The target is the ribosome-associated toxin RatA of the RatAB toxin-antitoxin module: MTEIHRSAQVPYGAAQMYALVTDVASYPQFLPWCDNVEVLQESDAEVQARVSLAVGKLHQHFTTRNRLQPYDSVVMELVEGPFKHLTGFWKFQPLDAGCHVSLDMRFEFKNTLTRLALGGPFNKFANTLMDAFIQRAHDMYG

Starting antibody Fv (heavy H: and light L: chains, each numbered sequentially; unprefixed residues are RatA's): VH: QVQLVQSGAEVKKPGASVKVSCKASGYNFTSYVYNWVRQAPGQGLEWMGEISPDDGETYYDEKFQGRVTMTRDTSISTAYMELSRLRSDDTAVYYCARSPDGFPGMPMYWGQGTTVTVSS VL: DIQMTQSPSFLSASVGDRVTITCRASQSIGKQLAWYQQKPEKAPKRLIYKAKYPESGVPSRFSGSGSGTEFTLTISSLQPEDFATYYCQQYYSGPWTFGQGTKLEIK

All structures and binding effects described here are computed predictions, not measurements.

Problem: What happens with tyrosine in place of H:Ser52 in CDR-H2 and glutamate in place of H:Gly102 in CDR-H3?

Solution: Predicted binding is weaker than for the starting design, which remains the current lead. Both original residues graze Lys124, and the glycine also brushes Thr128. Larger side chains may not fit beside this helix, but the mutant cannot be placed reliably enough to tell.

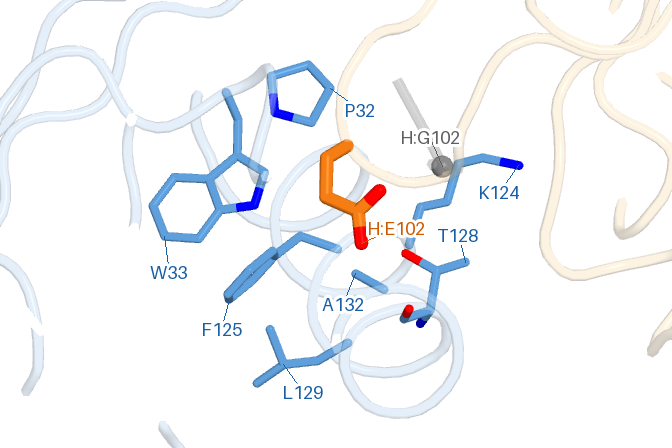
Glutamate (orange) in place of H:Gly102 (gray), overlaid on the earlier pose, with RatA's Trp33, Lys124 and Thr128 in blue. The close-ups each come from a single predicted structure, whose polar contacts are dashed; a bond that most other predictions lack is treated as absent in the text.

Problem: How does the design fare with phenylalanine in place of both H:Tyr32 in CDR-H1 and L:Tyr92 in CDR-L3?

Solution: The calculation disfavors it. H:Tyr32 rests against Thr128 and hydrogen-bonds to Asp131, while L:Tyr92 lies over Gly56 and Lys57. The new arrangement is uncertain, but phenylalanine lacks the hydroxyl, so losing the Asp131 bond is a plausible cost.

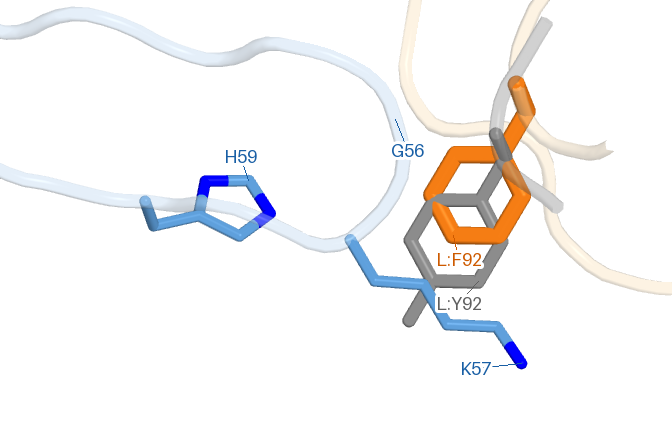
Phenylalanine in place of L:Tyr92, with Gly56, Lys57 and His59.

Problem: What about tyrosine in place of H:Val33 in CDR-H1, with tryptophan in place of L:Gln32 in CDR-L1?

Solution: The pair is predicted to impair binding. The valine only brushes Lys124, whereas the glutamine sits against Gly56 and hydrogen-bonds to its backbone. No dependable pose emerges; either bulky ring might crowd the interface.

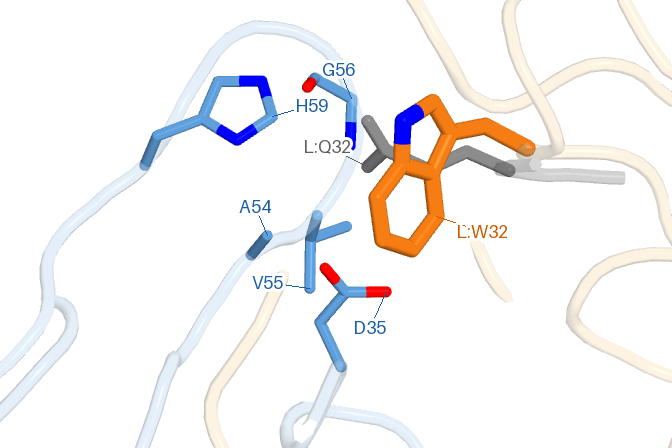
Tryptophan in place of L:Gln32, with Asp35, Ala54 and Gly56.

Problem: What follows from asparagine in place of H:Ser31 in CDR-H1 and lysine in place of L:Tyr92?

Solution: Predicted binding weakens. The serine lightly touches Asn127 and Thr128, and the tyrosine covers Gly56 and Lys57, pairing backbone to backbone with the latter. Lysine would trade that ring for a positive charge near Lys57, a possible penalty, although the new contacts are unresolved.

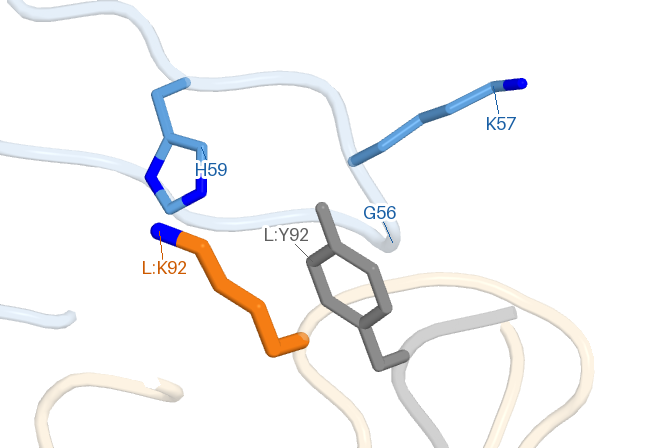
Lysine in place of L:Tyr92, with Gly56, Lys57 and His59.

Problem: What is the effect of phenylalanine in place of H:Ser31 and isoleucine in place of H:Phe103 in CDR-H3?

Solution: Predicted binding is stronger, and this mutant becomes the current lead. H:Phe31 packs against Arg6 and Asn127, where serine made little contact. H:Ile103 keeps the old ring's contacts with Trp33, Val55 and Phe125 and exchanges Pro121 for Pro32. Nearby, H:Asp101 gains a backbone hydrogen bond to Thr128. The added ring may bury more surface, and the branched isoleucine may suit the hydrophobic patch, but neither mutation can be credited alone.

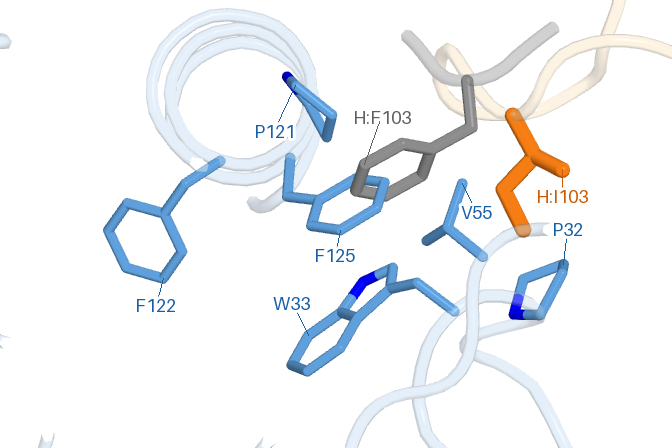
Isoleucine in place of H:Phe103, with Pro32, Trp33, Val55 and Phe125.

Problem: From there, what comes of aspartate in place of H:Ser52 and arginine in place of L:Gln32?

Solution: The calculation favors the pair, and both join the current lead. H:Asp52 forms a salt bridge with Lys124, which serine only grazed. H:Asp54 loses its own bridge to that lysine, while H:Thr30 gains a backbone hydrogen bond to it. L:Arg32 preserves glutamine's Gly56 contacts and adds a hydrogen bond to His59. A better-placed negative charge, arginine's longer reach, or both could explain the gain.

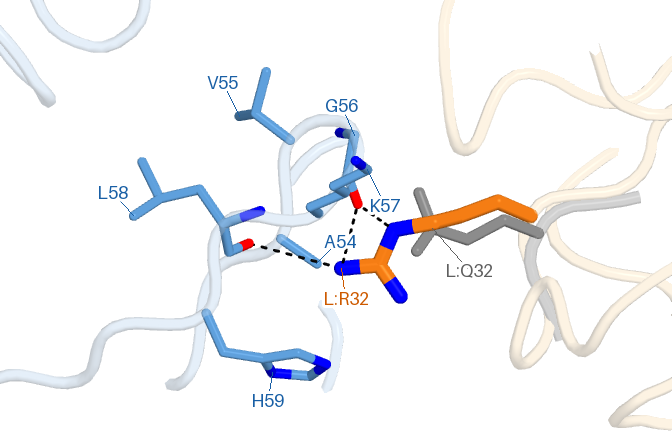
Arginine in place of L:Gln32, with Ala54, Gly56 and His59.

Problem: How does threonine in place of H:Phe31 fare alongside valine in place of L:Tyr53 in CDR-L2?

Solution: Predicted binding is much weaker. The phenylalanine lies against Arg6 and Asn127, and the tyrosine against Pro28 and Gln29. Short branched side chains probably cannot cover the same surfaces, though no trustworthy structure confirms this.

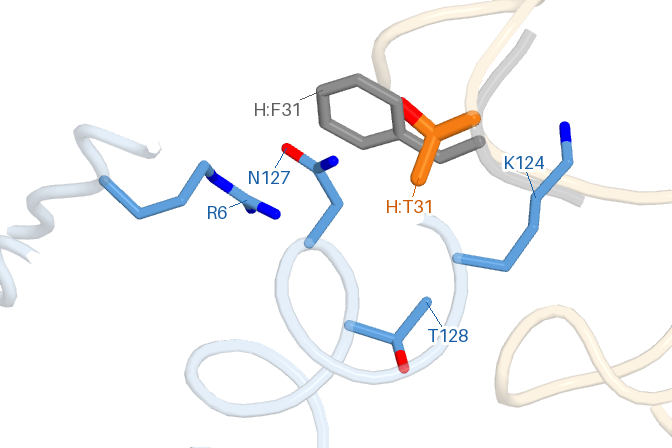
Threonine in place of H:Phe31, with Arg6 and Asn127.

Problem: What if phenylalanine returns in place of H:Ile103, with serine in place of L:Pro95 in CDR-L3?

Solution: This mutant is strongly disfavored by the calculation. In the current lead, the isoleucine touches Pro32, Trp33 and Phe125, while the proline has no lasting contact with RatA. The ring may fit less well, or serine may loosen CDR-L3; the pose is uncertain and the effects cannot be separated.

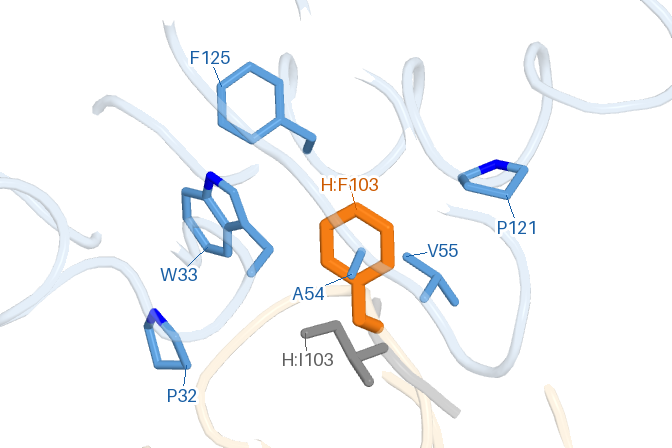
Phenylalanine in place of H:Ile103, with Pro32, Trp33 and Phe125.

Problem: What results from glycine in place of framework residue L:Tyr49 and valine in place of L:Lys50 in CDR-L2?

Solution: They are predicted to impair binding severely. Both original residues press against Pro32. The tyrosine hydrogen-bonds to the backbone of Gln29, and the lysine to that of Pro28, Leu31 and Cys34. The mutant's placement is unclear, but neither replacement has a side chain able to make those bonds.

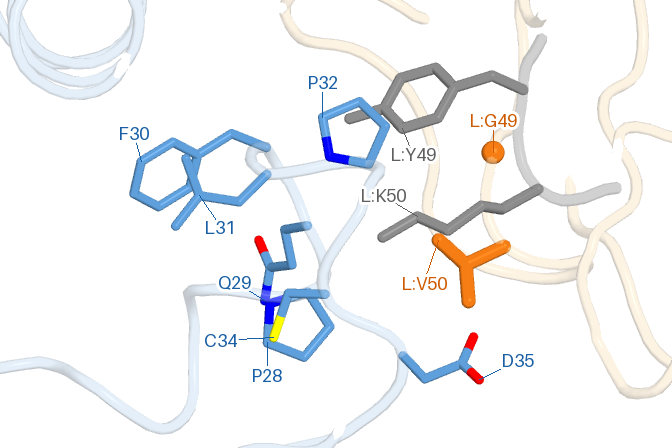
Glycine in place of L:Tyr49 and valine in place of L:Lys50, with Pro28, Gln29, Pro32 and Cys34.

Problem: Within CDR-H1, what about methionine in place of H:Phe31 and threonine in place of H:Val33?

Solution: Predicted binding falls sharply. The ring meets Arg6 and Asn127, and the valine now packs against Lys124. Flexible methionine and polar threonine may provide poorer packing, an inference with no reliable model of the complex behind it.

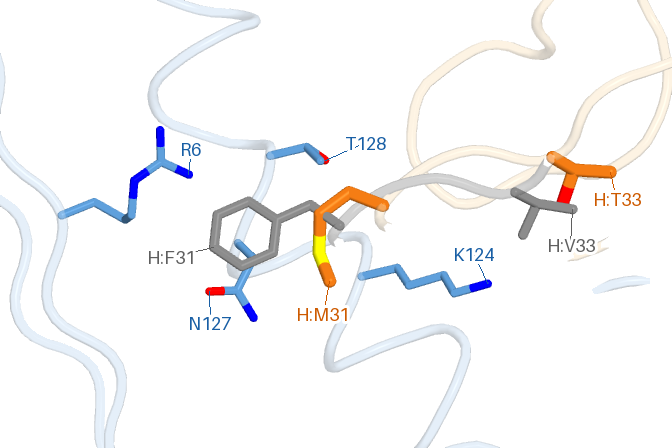
Methionine in place of H:Phe31 and threonine in place of H:Val33, with Arg6, Lys124 and Asn127.

Problem: What happens when threonine in place of H:Phe31 accompanies serine in place of H:Asp52?

Solution: The calculation heavily disfavors the combination. Its contacts cannot be assigned, but it gives up both the ring against Arg6 and Asn127 and the charge that pairs with Lys124. Either loss could matter.

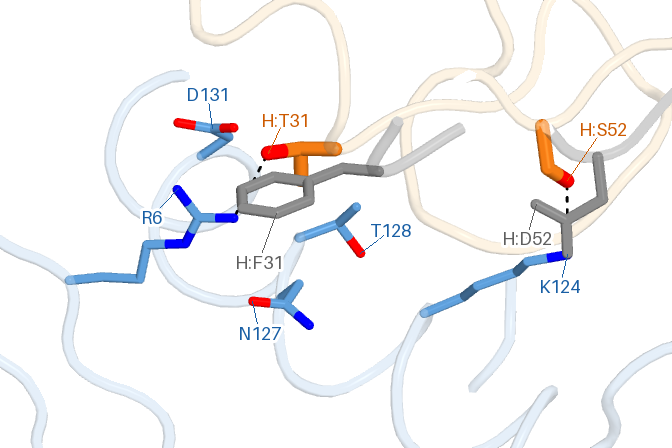
Threonine in place of H:Phe31 and serine in place of H:Asp52, with Arg6, Lys124 and Asn127.

Problem: In CDR-L2, what do methionine in place of L:Lys50 and phenylalanine in place of L:Ser56 do?

Solution: They make predicted binding far weaker, and no convincing pose is found. Methionine resembles lysine in length but lacks the ammonium group that suits the backbone carbonyls of Pro28, Leu31 and Cys34. Phenylalanine likewise lacks serine's hydroxyl, the likely source of its hydrogen bond to Asp139.

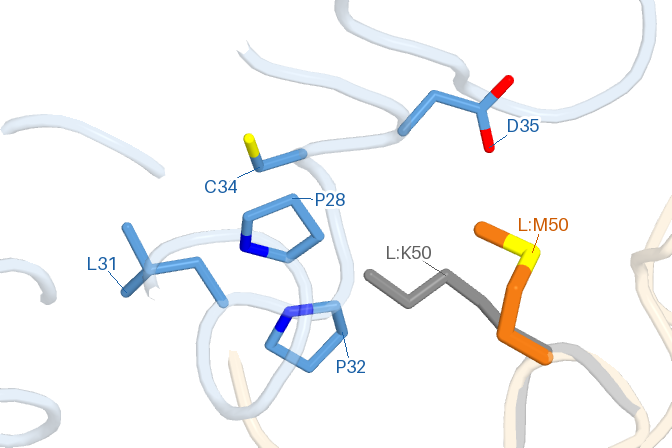
Methionine in place of L:Lys50, overlaid on the earlier pose, with Pro28, Leu31 and Cys34.

Problem: What does glutamate in place of L:Tyr92 do by itself?

Solution: It is predicted to impair binding greatly. Tyrosine's packing against Gly56 and Lys57 and its backbone bond to Lys57 give way to glancing contacts with those residues and His59. H:Val33 also loses its packing against Lys124. Although Lys57 offers an opposite charge, this loop seems to prefer a broad ring to a carboxylate.

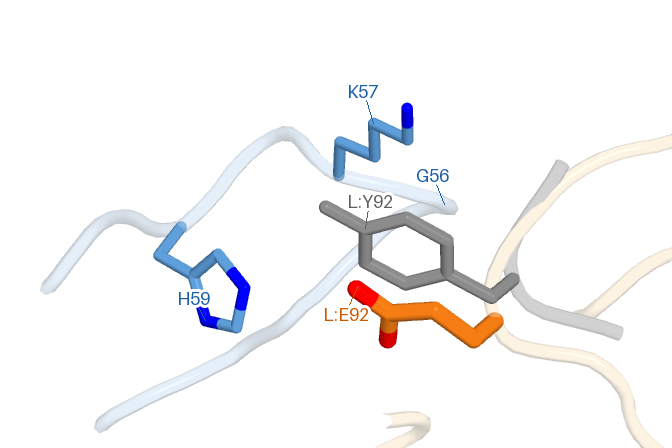
Glutamate in place of L:Tyr92, with Gly56, Lys57 and His59.

Problem: What does glycine in place of H:Asp101 do in CDR-H3?

Solution: It is predicted to improve binding and enters the current lead. Aspartate packs against Pro32 and Trp33 and hydrogen-bonds to the Trp33 backbone, whereas glycine merely skims Trp33, Phe125 and Thr128. H:Ile103 trades Phe125 for Val55, and L:Ser56 gains packing against Asp139. These contacts do not readily explain the gain. Perhaps glycine relaxes the loop or avoids burying a charge beside hydrophobic residues.

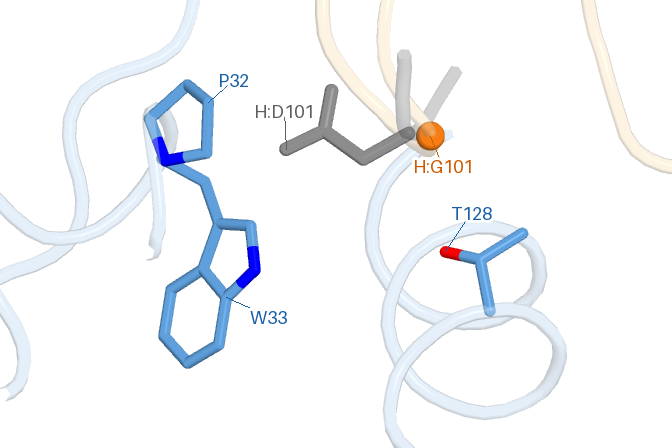
Glycine in place of H:Asp101, with Pro32, Trp33 and Thr128.

Problem: How does the design respond to proline in place of H:Gly102 and aspartate in place of L:Ser93 in CDR-L3?

Solution: Predicted binding becomes much weaker. The glycine lightly touches Val55, Pro121, Lys124 and Phe125, and the serine brushes Lys57. Such slight contacts explain little, and the new ones are unknown. Proline may forbid a backbone shape that CDR-H3 needs.

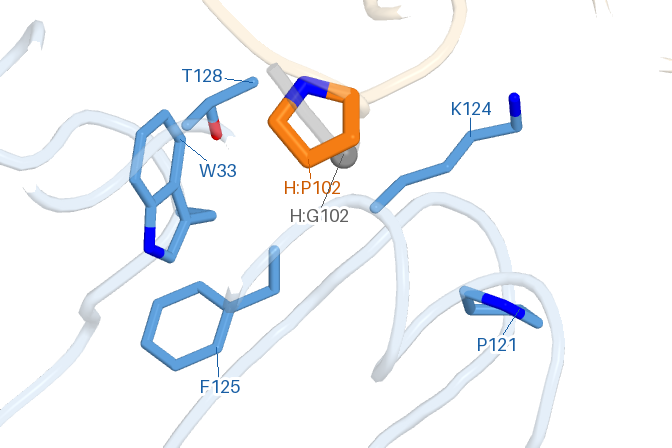
Proline in place of H:Gly102, with Pro121, Lys124 and Phe125.

Problem: What comes of glutamine in place of H:Asp54 in CDR-H2, together with glutamate in place of L:Tyr92?

Solution: The pair is strongly disfavored by the calculation. Glutamine hydrogen-bonds to Lys124, which the aspartate now scarcely reaches, but glutamate keeps only a trace of tyrosine's contact with Gly56 and Lys57. Since that mutation is very costly alone, it probably dominates here.

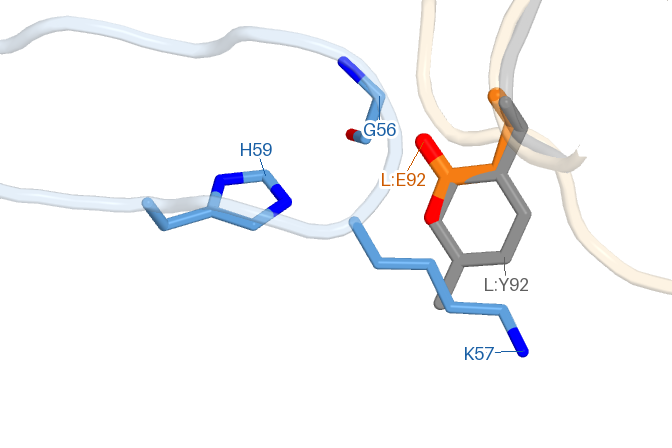
Glutamate in place of L:Tyr92, beside Gly56, Lys57 and His59.

Problem: What is the effect of histidine in place of L:Arg32?

Solution: Predicted binding is weaker, so arginine stays. In the current lead it forms a salt bridge with Asp35, rests on Ala54, and hydrogen-bonds to His59 and the Gly56 backbone. Histidine packs against Ala54 and Gly56 and bonds to both backbones, but loses the Asp35 and His59 interactions. Length and positive charge appear to matter here.

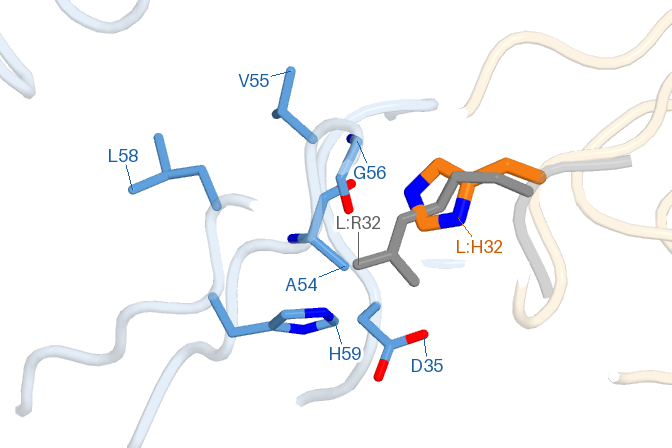
Histidine in place of L:Arg32, with Asp35, Ala54, Gly56 and His59.

The best design overall carries H:Phe31, H:Asp52, H:Gly101, H:Ile103 and L:Arg32: VH: QVQLVQSGAEVKKPGASVKVSCKASGYNFTFYVYNWVRQAPGQGLEWMGEIDPDDGETYYDEKFQGRVTMTRDTSISTAYMELSRLRSDDTAVYYCARSPGGIPGMPMYWGQGTTVTVSS VL: DIQMTQSPSFLSASVGDRVTITCRASQSIGKRLAWYQQKPEKAPKRLIYKAKYPESGVPSRFSGSGSGTEFTLTISSLQPEDFATYYCQQYYSGPWTFGQGTKLEIK

Its predicted binding is far stronger than the starting design's, and its interface is modelled with moderate confidence.

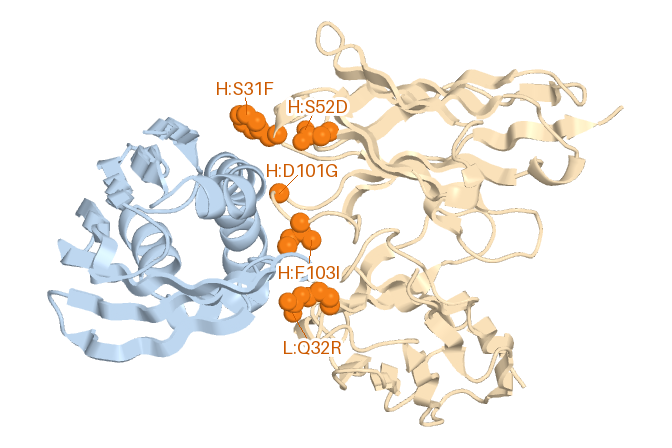
The final complex, with RatA pale blue, the antibody pale orange and side chains that differ from the start as orange spheres.

What, then, does RatA want from a binder? Around its Pro32, the predictions favor close packing from H:Pro100 and hydrophobic H:Ile103, which also meets Trp33 and Val55. L:Tyr49 and L:Lys50 supply hydrogen-bond donors for the nearby backbone, and L:Tyr53 lays a ring over Pro28 and Gln29. At the Gly56 loop, they favor aromatic L:Tyr92 and a long, positive L:Arg32 that also reaches Asp35.

Along the helical stretch from Lys124 to Asp139, the favored design offers a negative charge at H:Asp52, nonpolar packing from H:Phe31 and H:Val33, and hydroxyls at H:Tyr32 and L:Ser56. Many of these preferences rest on paired mutations and remain tentative.

Single mutations give the clearest guidance: the predictions favor glycine over aspartate at H:101, and argue against glutamate at L:92 and histidine at L:32. With less certainty, they also discourage replacing H:Gly102, removing the ring of H:Phe31, or stripping the donors from L:Tyr49 and L:Lys50.